# Exploring a minibinder against a DUF2249 domain-containing protein

The target, a DUF2249 domain-containing protein: MTDIAETRPHIDVRLIPPPERHPRIFGMLHALPPGAAMLITSDHDPRPLQYHLQSNFSGLFGWEYLEQGPEVWRVAIERLNAAAAVGADTGSNCGCGCGGAH

The starting minibinder: SNADDIRKVREMFAIVLDKSPEEVAKYSMEELYRMAHRKIKDRRLRRELERGFRNYRRTGSARKLKNIMFKIMMAML

Co-folded model of the target and the binder:
Amino acid sequence: MTDIAETRPHIDVRLIPPPERHPRIFGMLHALPPGAAMLITSDHDPRPLQYHLQSNFSGLFGWEYLEQGPEVWRVAIERLNAAAAVGADTGSNCGCGCGGAH
Amino acid sequence: SNADDIRKVREMFAIVLDKSPEEVAKYSMEELYRMAHRKIKDRRLRRELERGFRNYRRTGSARKLKNIMFKIMMAML
Repeated sequence: MTDIAETRPHIDVRLIPPPERHPRIFGMLHALPPGAAMLITSDHDPRPLQYHLQSNFSGLFGWEYLEQGPEVWRVAIERLNAAAAVGADTGSNCGCGCGGAH
Repeated sequence: SNADDIRKVREMFAIVLDKSPEEVAKYSMEELYRMAHRKIKDRRLRRELERGFRNYRRTGSARKLKNIMFKIMMAML
């Protein structure tokens, strides 16, 4: 039972009482650094979570099914490395050094 | 826009009712409301849905209904 090859945080929703699911899942999502991922295991397709992330955090999380039922659903959610808006913009986004191109 | 809000409400009805987008397309907003109302067991959420749909029916605006549907959908997580 001590398989330690996987270090990504993992939530098995089947083992979590319903009132604790939101805090656990979103607490872990908020703790992910860019480029890191977490795993979700469920007994159903987690459509509400997928919709929420794609609708309210568009472009910030990747979603990959690892198992697609019928008994076990498993998803990897990756915090994407969205290009930082930090730096490099003191003006237009592009059309920088050469001038003229859009 | 209100059209976007209506579209999102229908998408969330699909998730709450465990139906495909094609199935949801066959029903009016009123029909989807009735199905969701019967399915939701939490009295508080049912009351919020009633209020949100009454507002939609009265005003034509889906913004409040959209917010309520999101809350209901997330309660299924």

All structures here are computed rather than measured, so read every effect on binding as a prediction.

## 1. V16M

Q: What happens when V16M lengthens a side chain in the binder's first helix?

A: The candidate scores far below the starting design, which remains the template. Binder Val16 has no lasting contact with the target, yet methionine leaves the complex without a reliable pose. The larger side chain may disturb the binder's own packing.

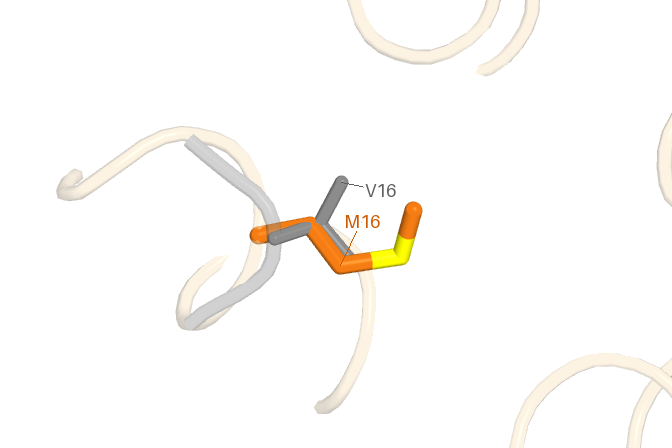
V16M, with old side chain gray and new orange; target residues, blue in these close-ups, are too distant to appear. In every panel, a dashed line is a polar contact in that particular model; the text goes by what most predictions agree on, which may be fewer bonds.

## 2. I6K

Q: How does I6K, adding a charge early in helix 1, fare?

A: It outperforms the template in silico and replaces it. Neither isoleucine nor lysine at binder position 6 steadily touches the target, so contacts do not explain the gain.

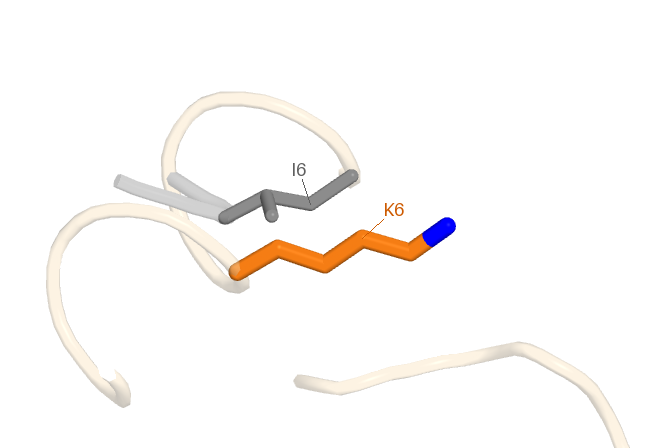
I6K, with no target residue near enough to draw.

## 3. M74Y

Q: What does M74Y do in helix 5?

A: The mutation is computed to be unfavorable and is dropped. Binder Met74 lies against target His22, Phe26 and His52, with a backbone hydrogen bond to His22. Tyrosine still meets both histidines and hydrogen-bonds to His52, but gives up Phe26 and the backbone bond. Binder Phe70 also shifts from target His52 to Tyr51, suggesting that the rigid ring fits awkwardly among these neighbors.

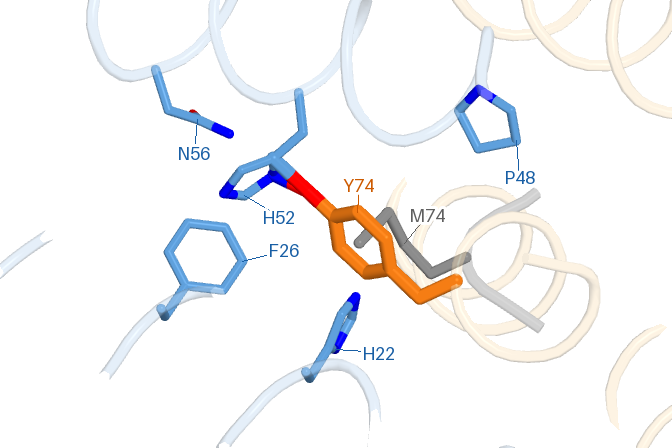
M74Y with target His22, Phe26, Pro48, His52 and Asn56.

## 4. A36I

Q: How does the bulkier side chain of A36I suit helix 3?

A: This candidate is inferior by the score, so Ala36 stays. The binder makes no steady target contact here with either residue. Crowding within its own fold is one possible cause.

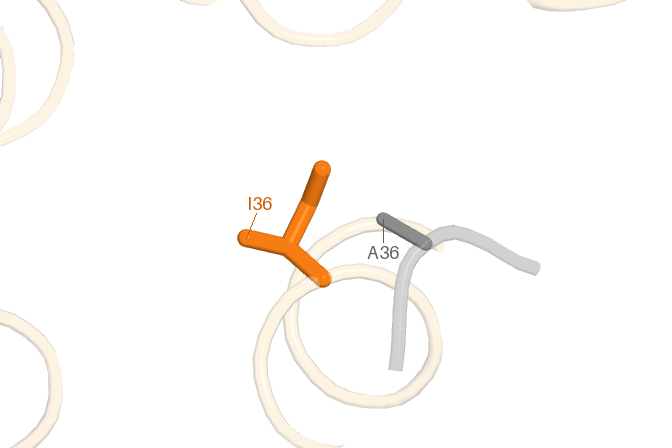
A36I, with no target residue in range.

## 5. A14K

Q: What follows from A14K in helix 1?

A: The modelled interface deteriorates sharply, and the template stands. Binder Ala14 makes a backbone hydrogen bond to target Arg47, whereas the lysine variant finds no dependable placement. A long, positive side chain may crowd or repel that arginine.

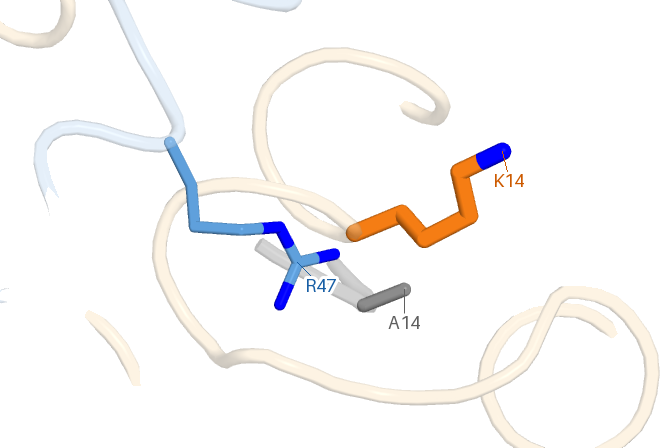
A14K beside target Arg47.

## 6. D18E

Q: Does D18E, lengthening an acid in the loop after helix 1, matter?

A: The candidate scores about level with the template and is not adopted. Binder Asp18 forms a salt bridge with target Arg47, while glutamate only grazes it. The bridge therefore seems to contribute little.

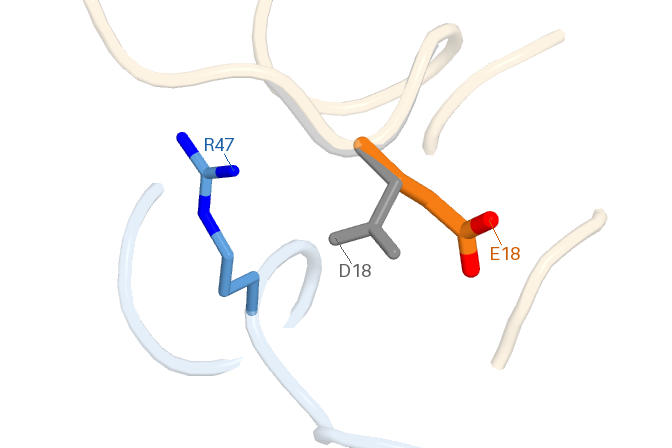
D18E near target Arg47, with the old binder laid onto the new pose.

## 7. V16M

Q: How does V16M behave now that the binder carries Lys6?

A: It again underperforms badly in silico and is discarded. As before, replacing a valine that has no steady target contact leaves the docking uncertain. Lys6 does not offset whatever methionine disrupts.

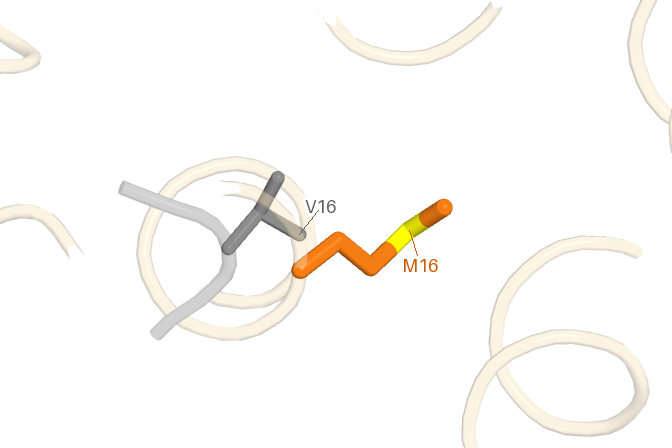
V16M, with no target residue nearby.

## 8. L77I

Q: What comes of L77I, which moves a branch point in the binder's last residue?

A: The modelled interface improves, making this the template. Binder Leu77 touches target His22, Ile25 and Leu49 and makes a backbone hydrogen bond to Arg21. Isoleucine keeps only Leu49 from that set but adds target Pro48, which binder Met76 now also reaches. Branching nearer the backbone may seat the binder's tail better on this nonpolar pair.

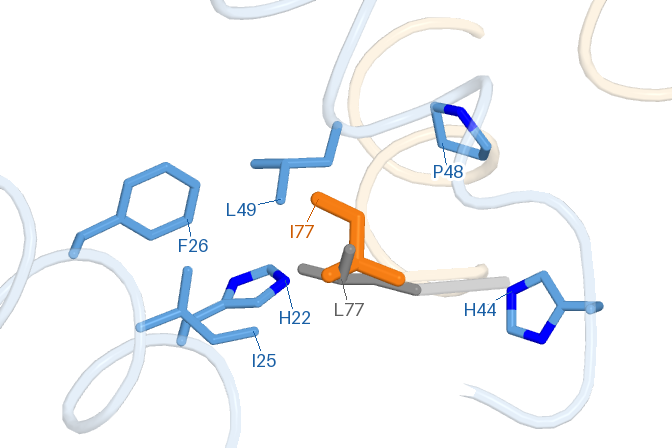
L77I among target His22, Ile25, Phe26, His44, Pro48 and Leu49.

## 9. K8S+A14N+D18M+I77V

Q: What is the joint effect of K8S+A14N+D18M+I77V, spanning helix 1, the following loop and the tail?

A: The candidate is far inferior by the score, and none of its mutations survives. In the template, binder Lys8 and Ala14 brush target Tyr51 and Arg47 respectively, Asp18 pairs with Arg47, and Ile77 rests on Pro48 and Leu49. The variant has no trustworthy pose. Losing the acid while shortening the tail's side chain could weaken two sites, but no single mutation can be blamed.

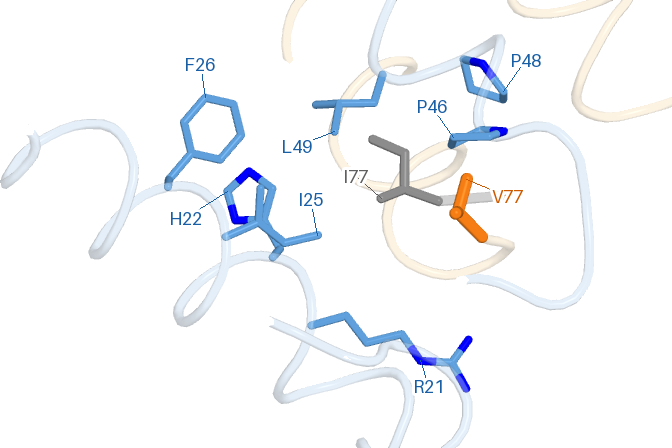
I77V with target residues including His22, Phe26, Pro48 and Leu49.

## 10. I15L+F70L+M74F+M76F

Q: What does exchanging nonpolar residues in helices 1 and 5 through I15L+F70L+M74F+M76F yield?

A: The set is computed to be strongly unfavorable and is left behind. Binder Ile15 normally covers target Arg47, Pro48 and Tyr51, and Phe70 meets target His52. Binder Met74 lies on the target's His22, Phe26 and His52, while Met76 touches its Pro48 and makes a backbone hydrogen bond to its His44. No convincing pose emerges after the swaps, suggesting that shape matters as well as hydrophobicity.

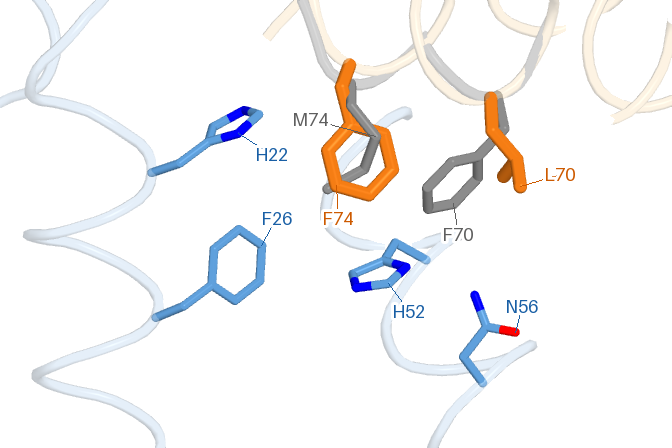
M74F and F70L near target His22, Phe26, His52 and Asn56, with the variant laid onto the earlier pose.

## 11. A14K

Q: What does A14K do with Ile77 in place?

A: It scores far below the template, which keeps alanine. Binder Ala14 now only skims target Arg47, yet lysine again prevents a settled pose. This points to the added bulk or charge rather than a lost hydrogen bond.

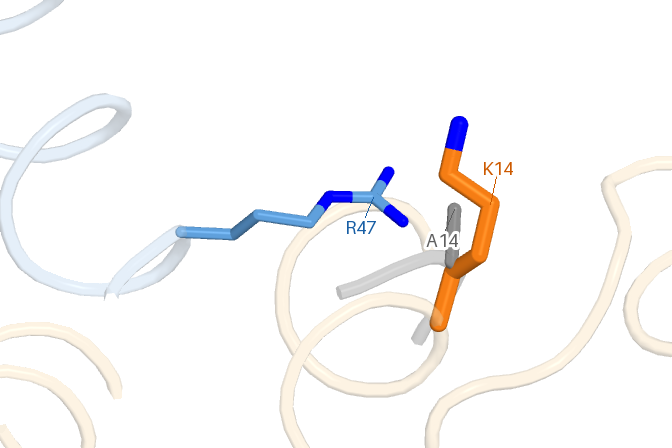
A14K next to target Arg47.

## 12. P21D+R44E+F70E+M74Y

Q: How does P21D+R44E+F70E+M74Y, placing acids in helices 2, 4 and 5 alongside a tyrosine, compare?

A: It outperforms the template by a wide margin in silico, and all four mutations carry forward. Binder Tyr74 now preserves methionine's contacts with target His22, Phe26 and His52, including the backbone hydrogen bond to His22. Binder Ile77 gains target Phe26 and His52.

The acids touch little. Binder Asp21 newly grazes target Arg47, Glu44 stays clear like the arginine it replaces, and Glu70 trades phenylalanine's packing on target His52 for glancing contact with Tyr51 and Ser55. Meanwhile the binder loses Glu11's hydrogen bond to target Tyr51, Asp18's salt bridge to target Arg47 and Met73's contact with target Pro48.

Since M74Y alone was unfavorable earlier, context seems to matter. Removing Phe70 may make room for tyrosine, though no mutation is isolated here.

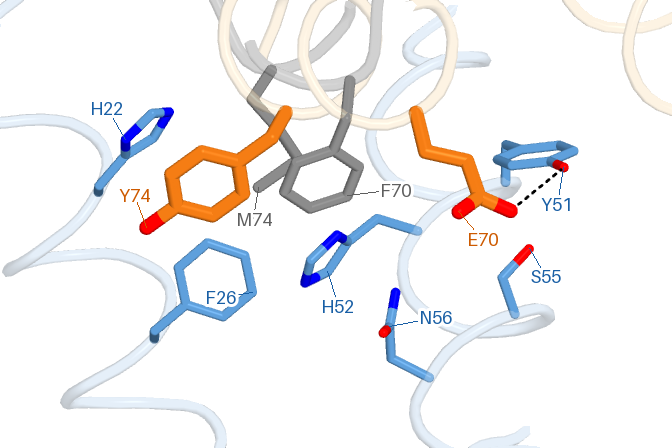
M74Y and F70E with target His22, Phe26, Tyr51, His52, Ser55 and Asn56.

## 13. E11N+D18N+K19R+E70R

Q: What happens when E11N+D18N+K19R+E70R shifts the binder's charge toward positive?

A: The modelled interface deteriorates greatly, so the template is retained. Binder Asn11 loses glutamate's packing on target Tyr51. Elsewhere the binder changes little: position 18 still brushes target Arg47, Arg19 keeps lysine's backbone hydrogen bond to it, and position 70 still skims target Tyr51 and Ser55. The lost packing or a poorer charge match with Arg47 could be responsible.

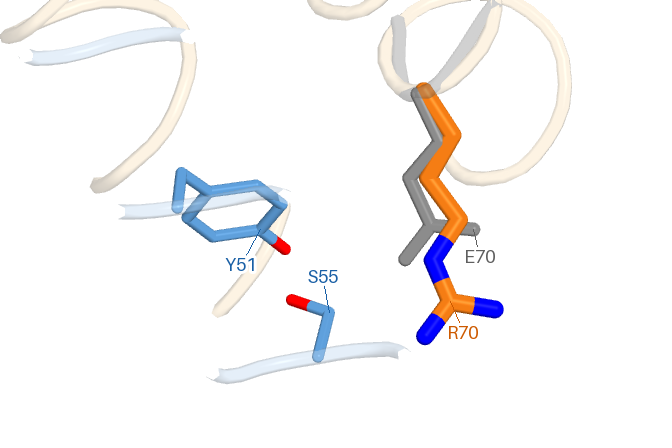
E70R near target Tyr51 and Ser55.

## 14. M76S

Q: How does the small, polar residue of M76S serve at the end of helix 5?

A: The candidate underperforms severely in silico, and methionine stays. Both residues at binder position 76 touch target Pro48, so the contact pattern does not explain the drop. Serine presumably covers less of the nonpolar ring, and it also favors helices less.

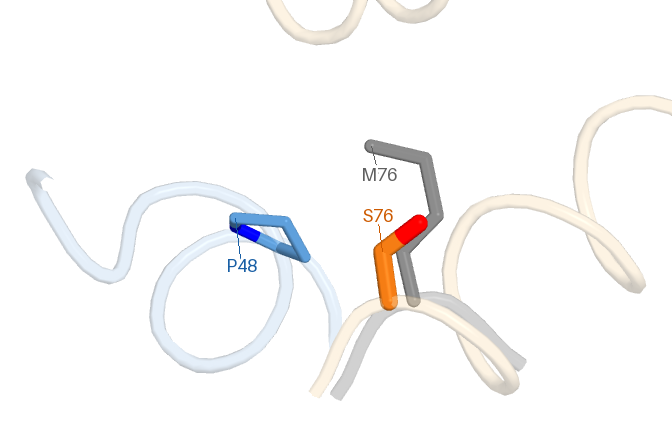
M76S against target Pro48.

## 15. M35K

Q: What difference does M35K make in helix 3?

A: The mutation is computed to be roughly neutral, leaving the template unchanged. Neither side chain at binder position 35 steadily engages the target, and the site appears to tolerate a charge.

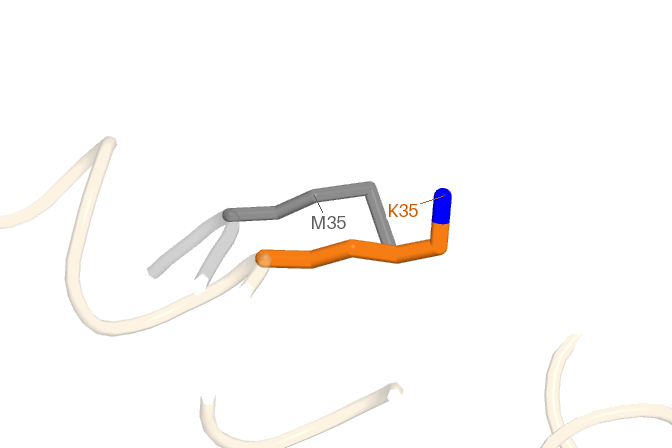
M35K, with no target residue close enough to show.

## 16. I77M

Q: What results when I77M gives the binder an unbranched final residue?

A: It scores far below the template and is set aside. Binder Ile77 contacts target His22, Phe26, Pro48, Leu49 and His52, and methionine keeps all but His52. Binder Tyr74 also loses target Phe26 and His52, while binder Met73 moves from target Tyr51 to Pro48. The salt bridge from binder Asp18 to target Arg47 returns without making up the loss. Isoleucine's compact shape may brace the neighboring tyrosine.

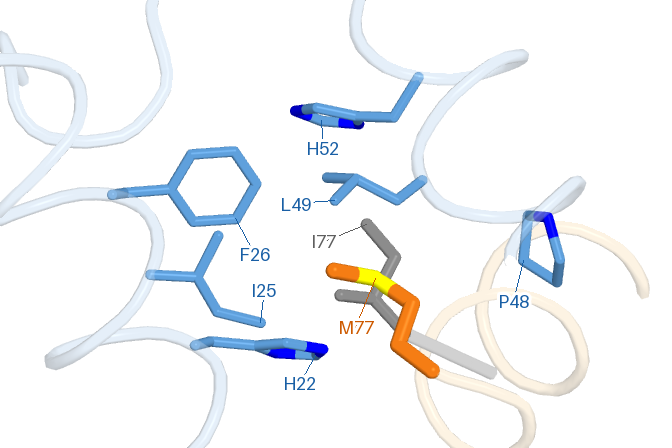
I77M among target His22, Ile25, Phe26, Pro48, Leu49 and His52.

## 17. E11W+I15Y+K19W+Y74L

Q: What about E11W+I15Y+K19W+Y74L, which adds rings in and after helix 1 and removes one from helix 5?

A: This candidate is much inferior by the score and is not kept. In the template, binder Glu11 and Ile15 lean on target Tyr51, with Ile15 also reaching Arg47 and Pro48. Binder Lys19 makes a backbone hydrogen bond to target Arg47, and binder Tyr74 covers target His22, Phe26 and His52. The variant cannot be placed reliably, perhaps because it crowds one patch while underfilling the other.

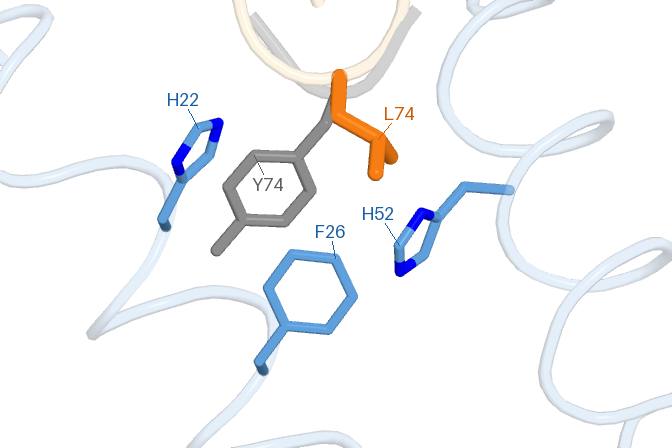
Y74L near target His22, Phe26 and His52, with the variant laid onto the earlier pose.

## What the predictions favor

The overall best is candidate 12, which carries I6K+P21D+R44E+F70E+M74Y+L77I. It scores far above the start, and its interface is predicted with confidence.

Its sequence: SNADDKRKVREMFAIVLDKSDEEVAKYSMEELYRMAHRKIKDRELRRELERGFRNYRRTGSARKLKNIMEKIMYAMI

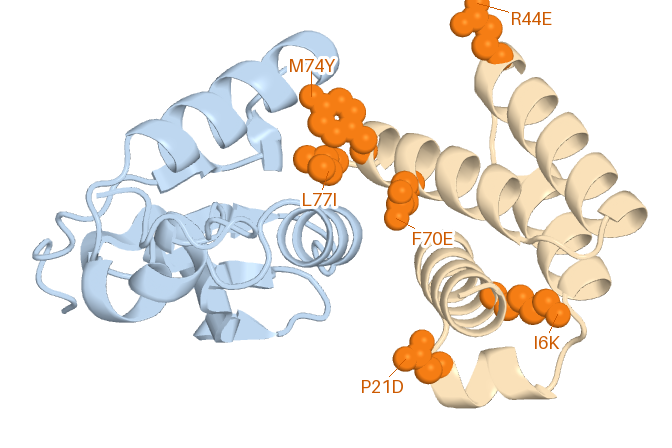
The final complex, with the target pale blue, the binder pale orange and side chains that differ from the start as orange spheres.

The predictions favor closely fitted packing on two adjoining target patches. At the target's Arg47, Pro48 and Tyr51, binder Ile15 spans all three residues. The binder's Glu11, Met12 and Met73 add packing on Tyr51, and its Lys19 makes a backbone hydrogen bond to Arg47. Binder position 76, against target Pro48, does much better with methionine than with serine.

At the target's His22, Phe26, Leu49 and His52, the models prefer isoleucine at binder position 77 to leucine or methionine. Tyrosine suits binder position 74 in the company of Ile77 and the new acids, including Glu70, although it is unfavorable in the earlier template with Phe70 and Leu77. The salt bridge to target Arg47 appears dispensable.

The predictions argue against lysine at binder position 14, methionine at 16 and isoleucine at 36, even though the last two positions lie off the interface. They also disfavor stripping acids from the binding face as a group or reshaping several packing residues toward different nonpolar or aromatic forms at once.